# Fitting a nanobody to a RelE/ParE family toxin

A phenylalanine on one strand of the target offers a binder two kinds of grip: an aromatic ring for nonpolar side chains and a backbone available for hydrogen bonding. Nearby lie a second phenylalanine, an acidic loop and helices bearing charged side chains. The target is a bacterial RelE/ParE family toxin from a type II toxin-antitoxin system, and the binder is a nanobody.

Target sequence: MKRISAFFFATEGGSEPVRQWLVELGNPDKRIIGEDIKVIEFGWPRDYHPPSLVKNLDGAVCEVRSNISDKRIARVLFAVIGSEMILLHGFIKKSQKTPKPDLDLAKDRLKQYQRSHRHGKK

Starting nanobody: EVQLVESGGGVVQPGGSLRLSCAASGFTLSTYFMYWYRQAAGIERELIARISPSGIIFYVDSVKGRFTISRDNSENTMYLQMNSLRAEDTGLYYCAKPESPHVVLGVEYIWGQGTLVTVSS

The two are predicted to dock like this:
């Protein structure tokens, strides 16, 4: 039984950046990332392996770290609000730290989502 | 075989209403995130509404307050009630399901054929 349910952030115009990014990545990478997110859906907030799968960043924003093809690391920035796991931004690791622009984008998207919605009653 | 069949499109005047249906077969609709998308000419498909398996609903801002997504699990059918229609609502309307009940594993969608909505005076 899922503890939280993942879904894609949608812009005001209805585009879904993380979904689009995953489609462009294709298999096997999108499947690897999807399976890692599924592990988090079932084990949130702590009952998943390995513990390094998720890193807490700033405020409510977390990241999933997935080891994908060609020794790359994919990062998907997300937040958990109630039982919802909102997927905010995805990118391929180019440095050890999450770049500030990527983090700021995820934080902006989270603020946009929260202004548009009332959680807990959905 | 999984199928989604949209119906209910047509020509209406601004301010009018339409009710779209998405009849699903080959799967249990209520176990999936289900979506309504629309596509205007020359534009990529855009998400307009989503319903989760638990019934949590999302609308994009442009349709919020005017459109209502719902489902009838006994008929395995999803609906989109569209009120206060505007010219910019003209387009081909699609229902969609992810390949998997786990939305991230089902990033590729299975689509219906679309039903045309034309809003003109």
């Amino acid at each position: 039984m899922k503890r939280i349910s993942a879904f894609f952030f949608a812009t005001e115009g209805g585009s879904e950046p993380v979904r689009q990014w995953l489609v462009e990545l294709g298999n096997p990478d999108k499947r690897i990332i999807g399976e890692d997110i599924k592990v988090i859906e079932f084990g949130w907030p702590r009952d998943y392996h390995p513990p390094s799968l998720v890193k807490n960043l700033d405020g409510a924003v977390c990241e999933v770290r997935s080891n994908i093809s060609d020794k790359r690391i994919a990062r998907v920035l997300f937040a958990v609000i109630g039982s919802e796991m909102i997927l905010l931004h995805g990118f391929i690791k180019k440095s050890q730290k999450t770049p500030k622009p990527d983090l700021d984008l995820a934080k902006d998207r989270l603020k946009q989502y929260q202004r548009s919605h009332r959680h807990g009653k959905k | 075989e999984v199928q989604l069949v949209e119906s209910g499109g047509g020509v209406v005047q601004p301010g009018g209403s339409l009710r779209l249906s998405c009849a699903a077969s080959g799967f249990t609709l209520s176990t999936y995130f289900m979506y309504w998308y629309r596509q205007a000419a020359g534009i990529e498909r855009e998400l307009i509404a989503r319903i989760s398996p638990s019934g949590i609903i999302f609308y994009v801002d442009s349709v919020k307050g005017r459109f209502t997504i719902s489902r009838d699990n006994s008929e395995n059918t999803m609906y989109l009630q569209m009120n206060s229609l505007r010219a910019e609502d003209t387009g081909l309307y699609y229902c969609a399901k992810p390949e998997s009940p786990h939305v991230v594993l089902g990033v590729e969608y299975i689509w219906g054929q679309g039903t045309l909505v034309t809003v003109s005076s």

All structures and outcomes here are computed predictions, and real binding may differ. Residues are numbered sequentially along each chain, without an antibody numbering scheme.

In the starting model, that first phenylalanine, the target's Phe8, meets the binder's Val103 and forms a backbone hydrogen bond with the binder's Arg50. Of the nanobody's three recognition loops, CDR1 and CDR2 face the target's strands, while CDR3 extends along the helices. Each round makes one or two swaps in the reference, the best design so far, and they carry forward only if the variant scores above it.

## CDR3 at the helices and CDR2 at the strands

Round 1 changes isoleucine 56 to lysine in CDR2 and valine 104 to aspartate in CDR3, and predicted affinity falls. In the reference, Ile56 rests against the target's Glu84, and Val104 lies against the target's helical Gly34 and Ile37. The variant cannot be placed reliably, so its contacts are unknown. Putting a carboxylate on a nonpolar surface is plausibly costly because it must shed water, but the two swaps cannot be separated here.

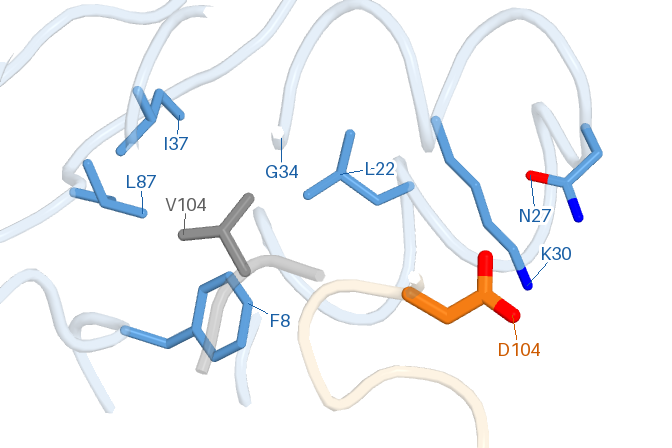
Valine 104 to aspartate is shown with the variant laid onto the earlier design's pose, the old side chain in gray, the new one in orange and target residues, including Phe8, Gly34 and Ile37, in blue. These views use one predicted model apiece and draw its polar contacts as dashes; the discussion ignores those that don't recur across predictions.

Round 2 combines valine 104 to tryptophan with glutamate 108 to aspartate, also in CDR3, and scores below the reference. Glu108 forms a salt bridge with the target's Lys30 beforehand, and again no trustworthy arrangement emerges afterward. Tryptophan may be too bulky for the space beside the helix, although the shorter reach of aspartate could also matter.

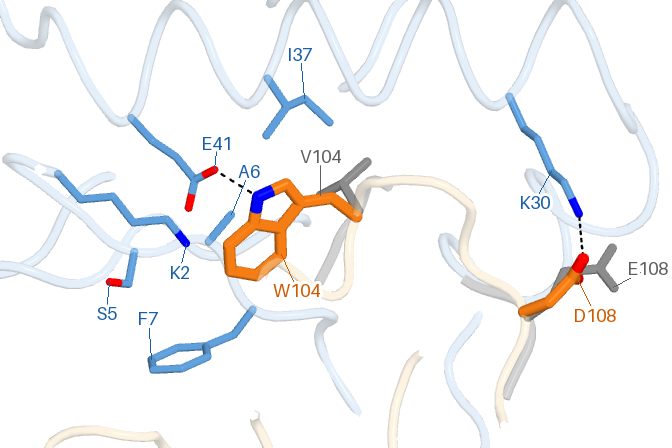
Valine 104 to tryptophan and glutamate 108 to aspartate appear with target residues including Phe7, Lys30 and Ile37.

In round 3, valine 103 to isoleucine is predicted to be neutral. The longer side chain keeps its contact with the target's Phe8 and also reaches Ala6 on that strand. There seems to be room for the extra carbon, but it brings no clear gain, and valine stays.

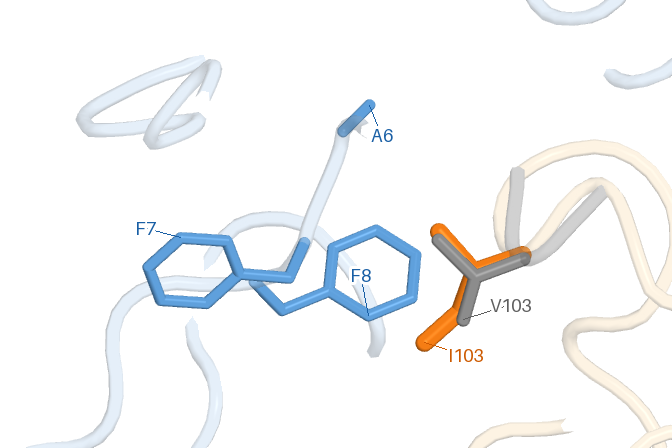
Valine 103 to isoleucine is shown beside the target's Ala6, Phe7 and Phe8.

Round 4, isoleucine 56 to leucine, scores level with the reference. Both side chains lean on the target's Glu84. They are equal in size and differ in branching, so a similar contact and outcome are unsurprising.

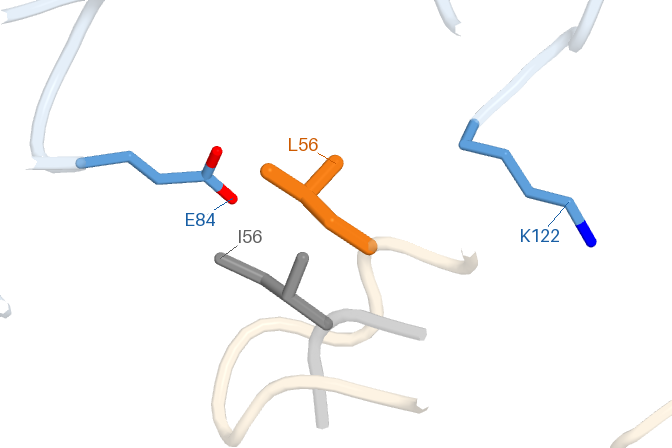
Isoleucine 56 to leucine is drawn with the target's Glu84 and Lys122.

## The framework flank and the middle of CDR3

Round 5 pairs phenylalanine 58 to threonine, at the end of CDR2, with glutamate 108 to aspartate, and predicted affinity holds steady. Phe58 touches the target's Ala10 and His117, whereas Thr58 finds no consistent partner. Asp108 preserves the salt bridge to the target's Lys30. Unless the swaps offset each other, the ring is dispensable and either acid can serve, which casts suspicion on the tryptophan in round 2.

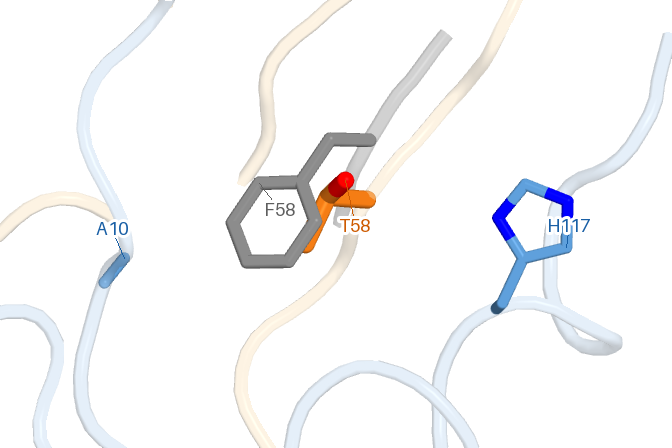
Phenylalanine 58 to threonine is shown with the target's Ala10 and His117.

In round 6, proline 101 to tryptophan and valine 104 to leucine go into CDR3 together, and predicted affinity falls sharply. Pro101 only grazes the target's Lys2, while Val104 sits against the helix. The variant's position is too uncertain to read new contacts. Replacing proline could loosen the loop, and either larger side chain could crowd the interface.

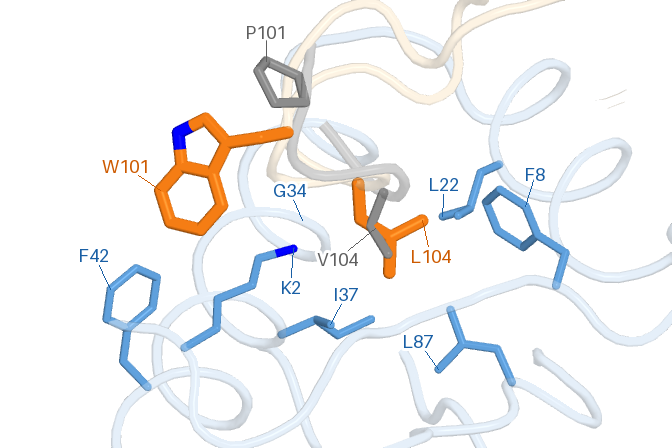
Valine 104 to leucine and proline 101 to tryptophan appear with target residues including Lys2, Phe8, Gly34 and Ile37.

Round 7 takes CDR3's histidine 102 to glutamate, with essentially no change in predicted affinity. His102 hydrogen-bonds to the target's Lys2 and lies against Lys2, Lys38 and Phe42. Glu102 still meets both lysines and forms a salt bridge with Lys2, but loses Phe42. Elsewhere, the binder's Ile56 and Val103 pick up the target's His117 and Phe7, respectively. The gains may simply balance the lost contact and the cost of partly dehydrating a charge.

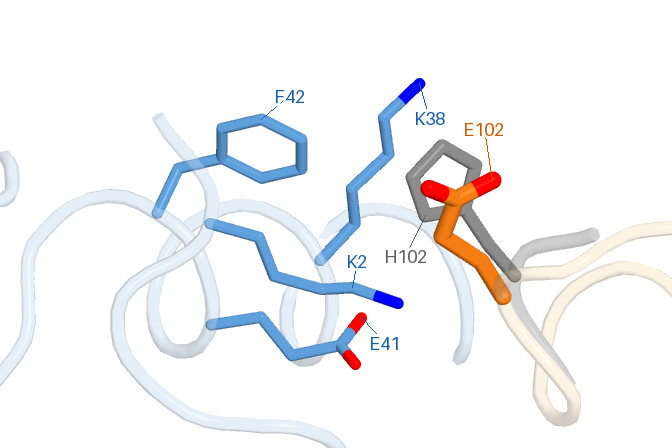
Histidine 102 to glutamate is drawn among the target's Lys2, Lys38, Glu41 and Phe42.

Round 8 makes the swap of valine 104 to leucine alone, and it is predicted to be deleterious. Valine's fit against the target's Gly34 and Ile37 gives way to a complex that cannot be modelled with confidence. Leucine is also nonpolar, so size or shape is the likely problem: glycine has no side chain and allows a close approach, which a longer partner could spoil. The steeper fall in round 6 suggests that Trp101 adds a penalty in that pairing.

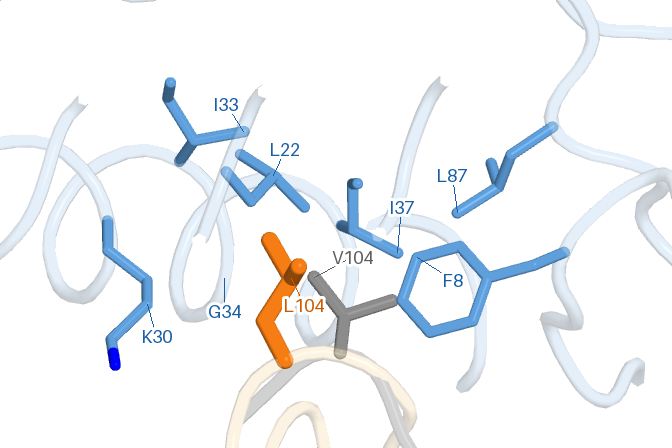
Valine 104 to leucine is shown with target residues including Phe8, Leu22, Gly34 and Ile37.

## CDR2 and CDR1 along the phenylalanine strand

Phenylalanine 58 to glutamine, in round 9, is predicted to be neutral. The ring's contacts with the target's Ala10 and His117 are exchanged for a hydrogen bond to the Ala10 backbone. Together with round 5, this suggests a position that accepts quite different chemistries.

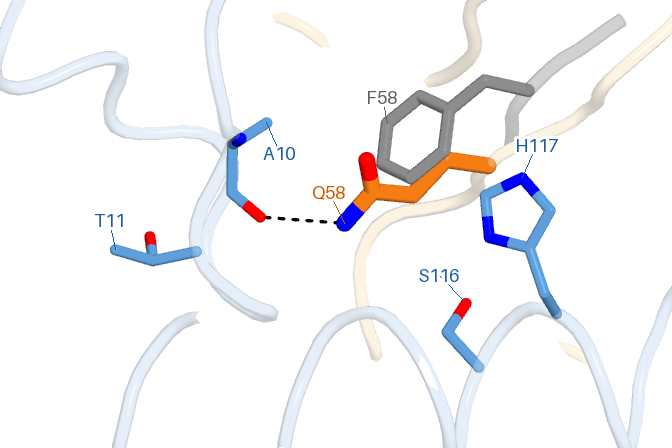
Phenylalanine 58 to glutamine appears with the target's Ala10, Thr11, Ser116 and His117.

Round 10 changes glycine 55 to serine in CDR2 and scores about even with the reference, which is still the starting design. Gly55 just brushes the target's terminal Lys122, and Ser55 makes no lasting contact. Little appears to be at stake at this edge.

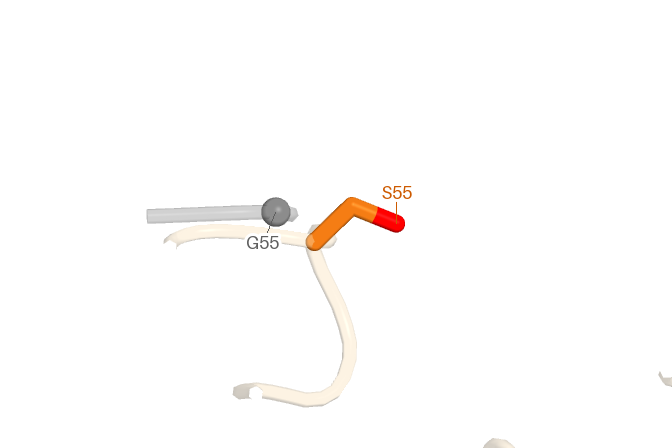
Glycine 55 to serine is shown with no target residue near enough to draw.

With phenylalanine 33 to tryptophan in round 11, predicted affinity rises. This CDR1 residue lies against the target's Phe7 both before and after, and the broader indole ring plausibly covers it better. In CDR3, Val107 also gains a packing contact with the target's Arg19, so some of the benefit may come from a small adjustment across the interface. The Trp33 design becomes the reference.

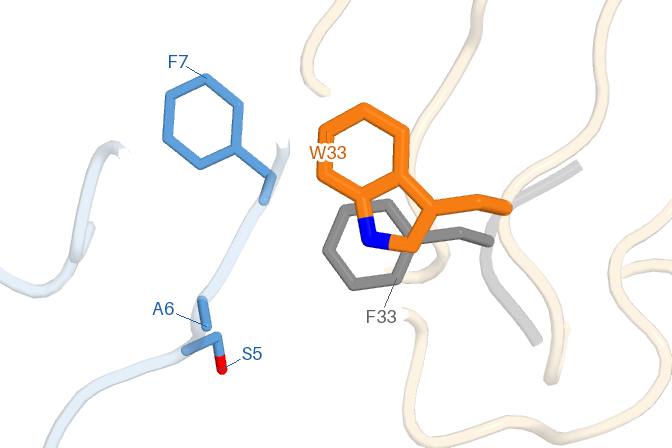
Phenylalanine 33 to tryptophan is drawn beside the target's Ser5, Ala6 and Phe7.

## Around the target's Glu16 and Arg19

Round 12 joins isoleucine 56 to valine with tyrosine 109 to lysine, and the variant scores below the new reference. Tyr109, in CDR3, hydrogen-bonds to the target's Glu16 and Arg19 and lies along Arg19. Lys109 makes a salt bridge with Glu16, but puts a positive charge near Arg19 and no longer packs against it. The binder's Val107 also loses its backbone hydrogen bond to that arginine, and the shorter Val56 scarcely reaches the target's Glu84. Any of these losses could contribute.

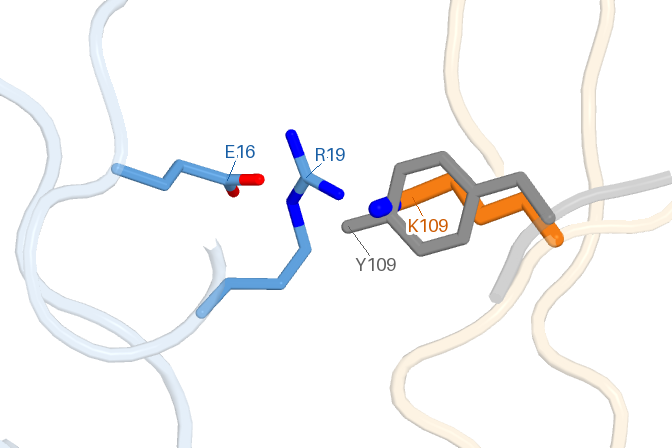
Tyrosine 109 to lysine is shown with the target's Glu16 and Arg19.

Arginine 50 to asparagine and valine 104 to leucine, combined in round 13, are predicted to be strongly deleterious. In the reference, Arg50 lies against the target's Phe7, hydrogen-bonds to the Phe8 backbone and forms a salt bridge with Glu16. Val104 nestles among the target's Phe8, Gly34 and Ile37. The variant has no dependable placement. Leucine is already unfavorable in round 8, and short, uncharged asparagine probably cannot replace arginine's interactions, though that swap is not tested alone.

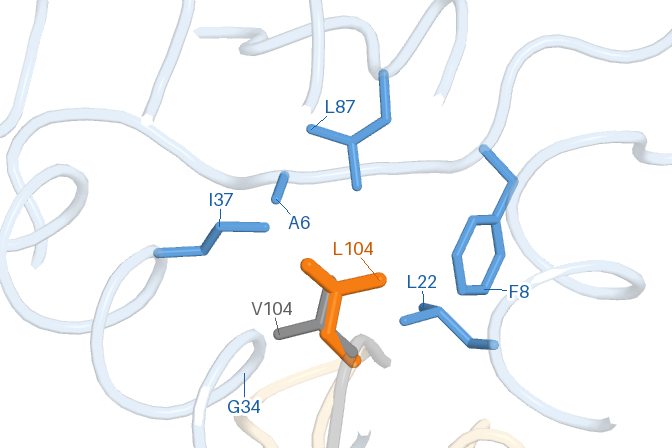
Valine 104 to leucine appears with target residues including Ala6, Phe8, Gly34 and Ile37.

## The aromatic patch and its borders

Round 14 brings together isoleucine 56 to leucine and valine 103 to isoleucine, and scores above the reference. Position 56 shifts its contact from the target's Glu84 to Phe7, a more natural partner for a hydrocarbon, while Ile103 stays against the target's Phe8. Each swap is neutral alone in rounds 3 and 4, where the binder still has Phe33. The gain may therefore depend on their pairing, on Trp33, or on both. Both swaps carry forward.

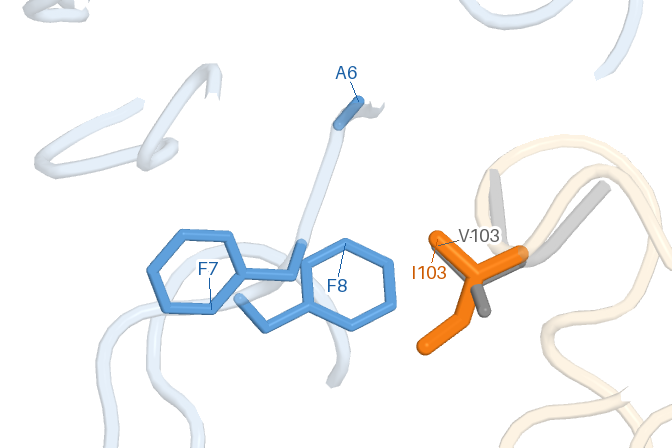
Valine 103 to isoleucine is drawn with the target's Ala6, Phe7 and Phe8.

In round 15, threonine 31 to aspartate leaves predicted affinity about where it is. Neither residue at this CDR1 position keeps hold of the target, so the new charge has no evident partner. The reference retains threonine.

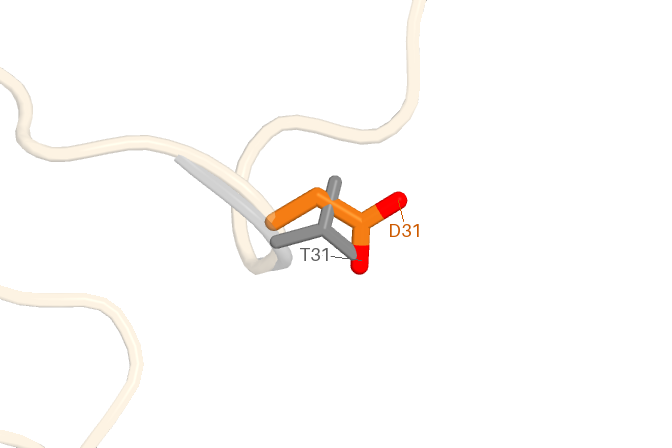
Threonine 31 to aspartate is shown without target residues, as none lies close enough.

Round 16 changes tyrosine 109 to arginine, which is predicted to be beneficial and is kept. Tyrosine's hydrogen bonds to the target's Glu16 and Arg19 give way to a salt bridge with Glu16, and Arg109 still lies along Arg19 despite their like charges. The binder's framework Leu47 gains contact with the target's Glu16, while Val107 loses touch with the target's Phe8. Lysine forms the same salt bridge in round 12, so charge may be only part of the explanation. Arginine's flat guanidinium group can stack on another arginine, which could preserve packing that lysine loses. The comparison is imperfect because round 12 also alters position 56 and starts from an earlier reference.

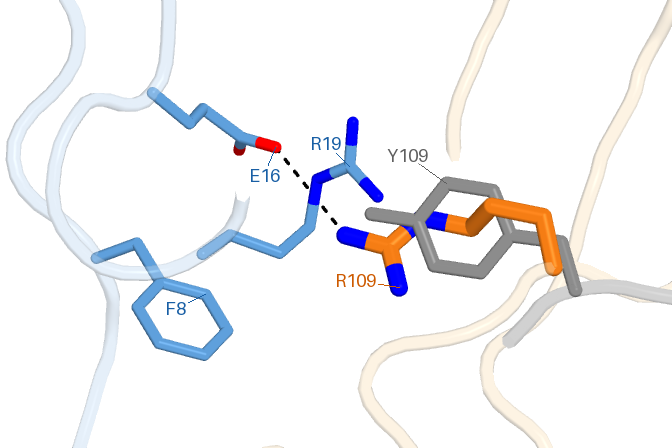
Tyrosine 109 to arginine appears with the target's Phe8, Glu16 and Arg19.

## The whole interface

The best design overall carries Trp33, Leu56, Ile103 and Arg109. It scores far above the starting nanobody, and its interface is predicted with confidence.

Final nanobody: EVQLVESGGGVVQPGGSLRLSCAASGFTLSTYWMYWYRQAAGIERELIARISPSGLIFYVDSVKGRFTISRDNSENTMYLQMNSLRAEDTGLYYCAKPESPHIVLGVERIWGQGTLVTVSS

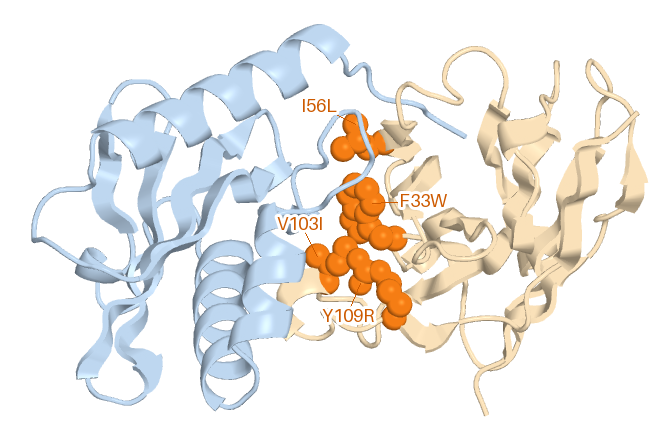
The whole final complex is shown with the target in pale blue, the binder in pale orange and the side chains that differ from the start as orange spheres.

The predictions favor a binder that covers the target's two neighboring phenylalanines with nonpolar side chains: tryptophan at 33 and leucine at 56 against Phe7, and isoleucine at 103 against Phe8. The latter two swaps show a benefit only when made together in the Trp33 design. Along the helices, the predictions favor a compact valine at binder position 104. Its neighbors Leu105 and Val107 supply further packing, though neither is varied.

Around this core, the favored design sets Arg50 and Arg109 against the target's Glu16, with Arg50 also holding the strand backbone and Arg109 lying along the target's Arg19. An acidic residue at 108 pairs with the target's Lys30. Binder positions 31, 55, 58 and 102 tolerate the swaps tried without gaining from them.

The clearest thing to avoid is replacing Val104: every variant with a larger or charged residue there scores below its reference, even with leucine as the only change. Tryptophan at 101, asparagine at 50, and lysine at 109 with valine at 56 also look unfavorable, although the evidence against them comes from paired swaps.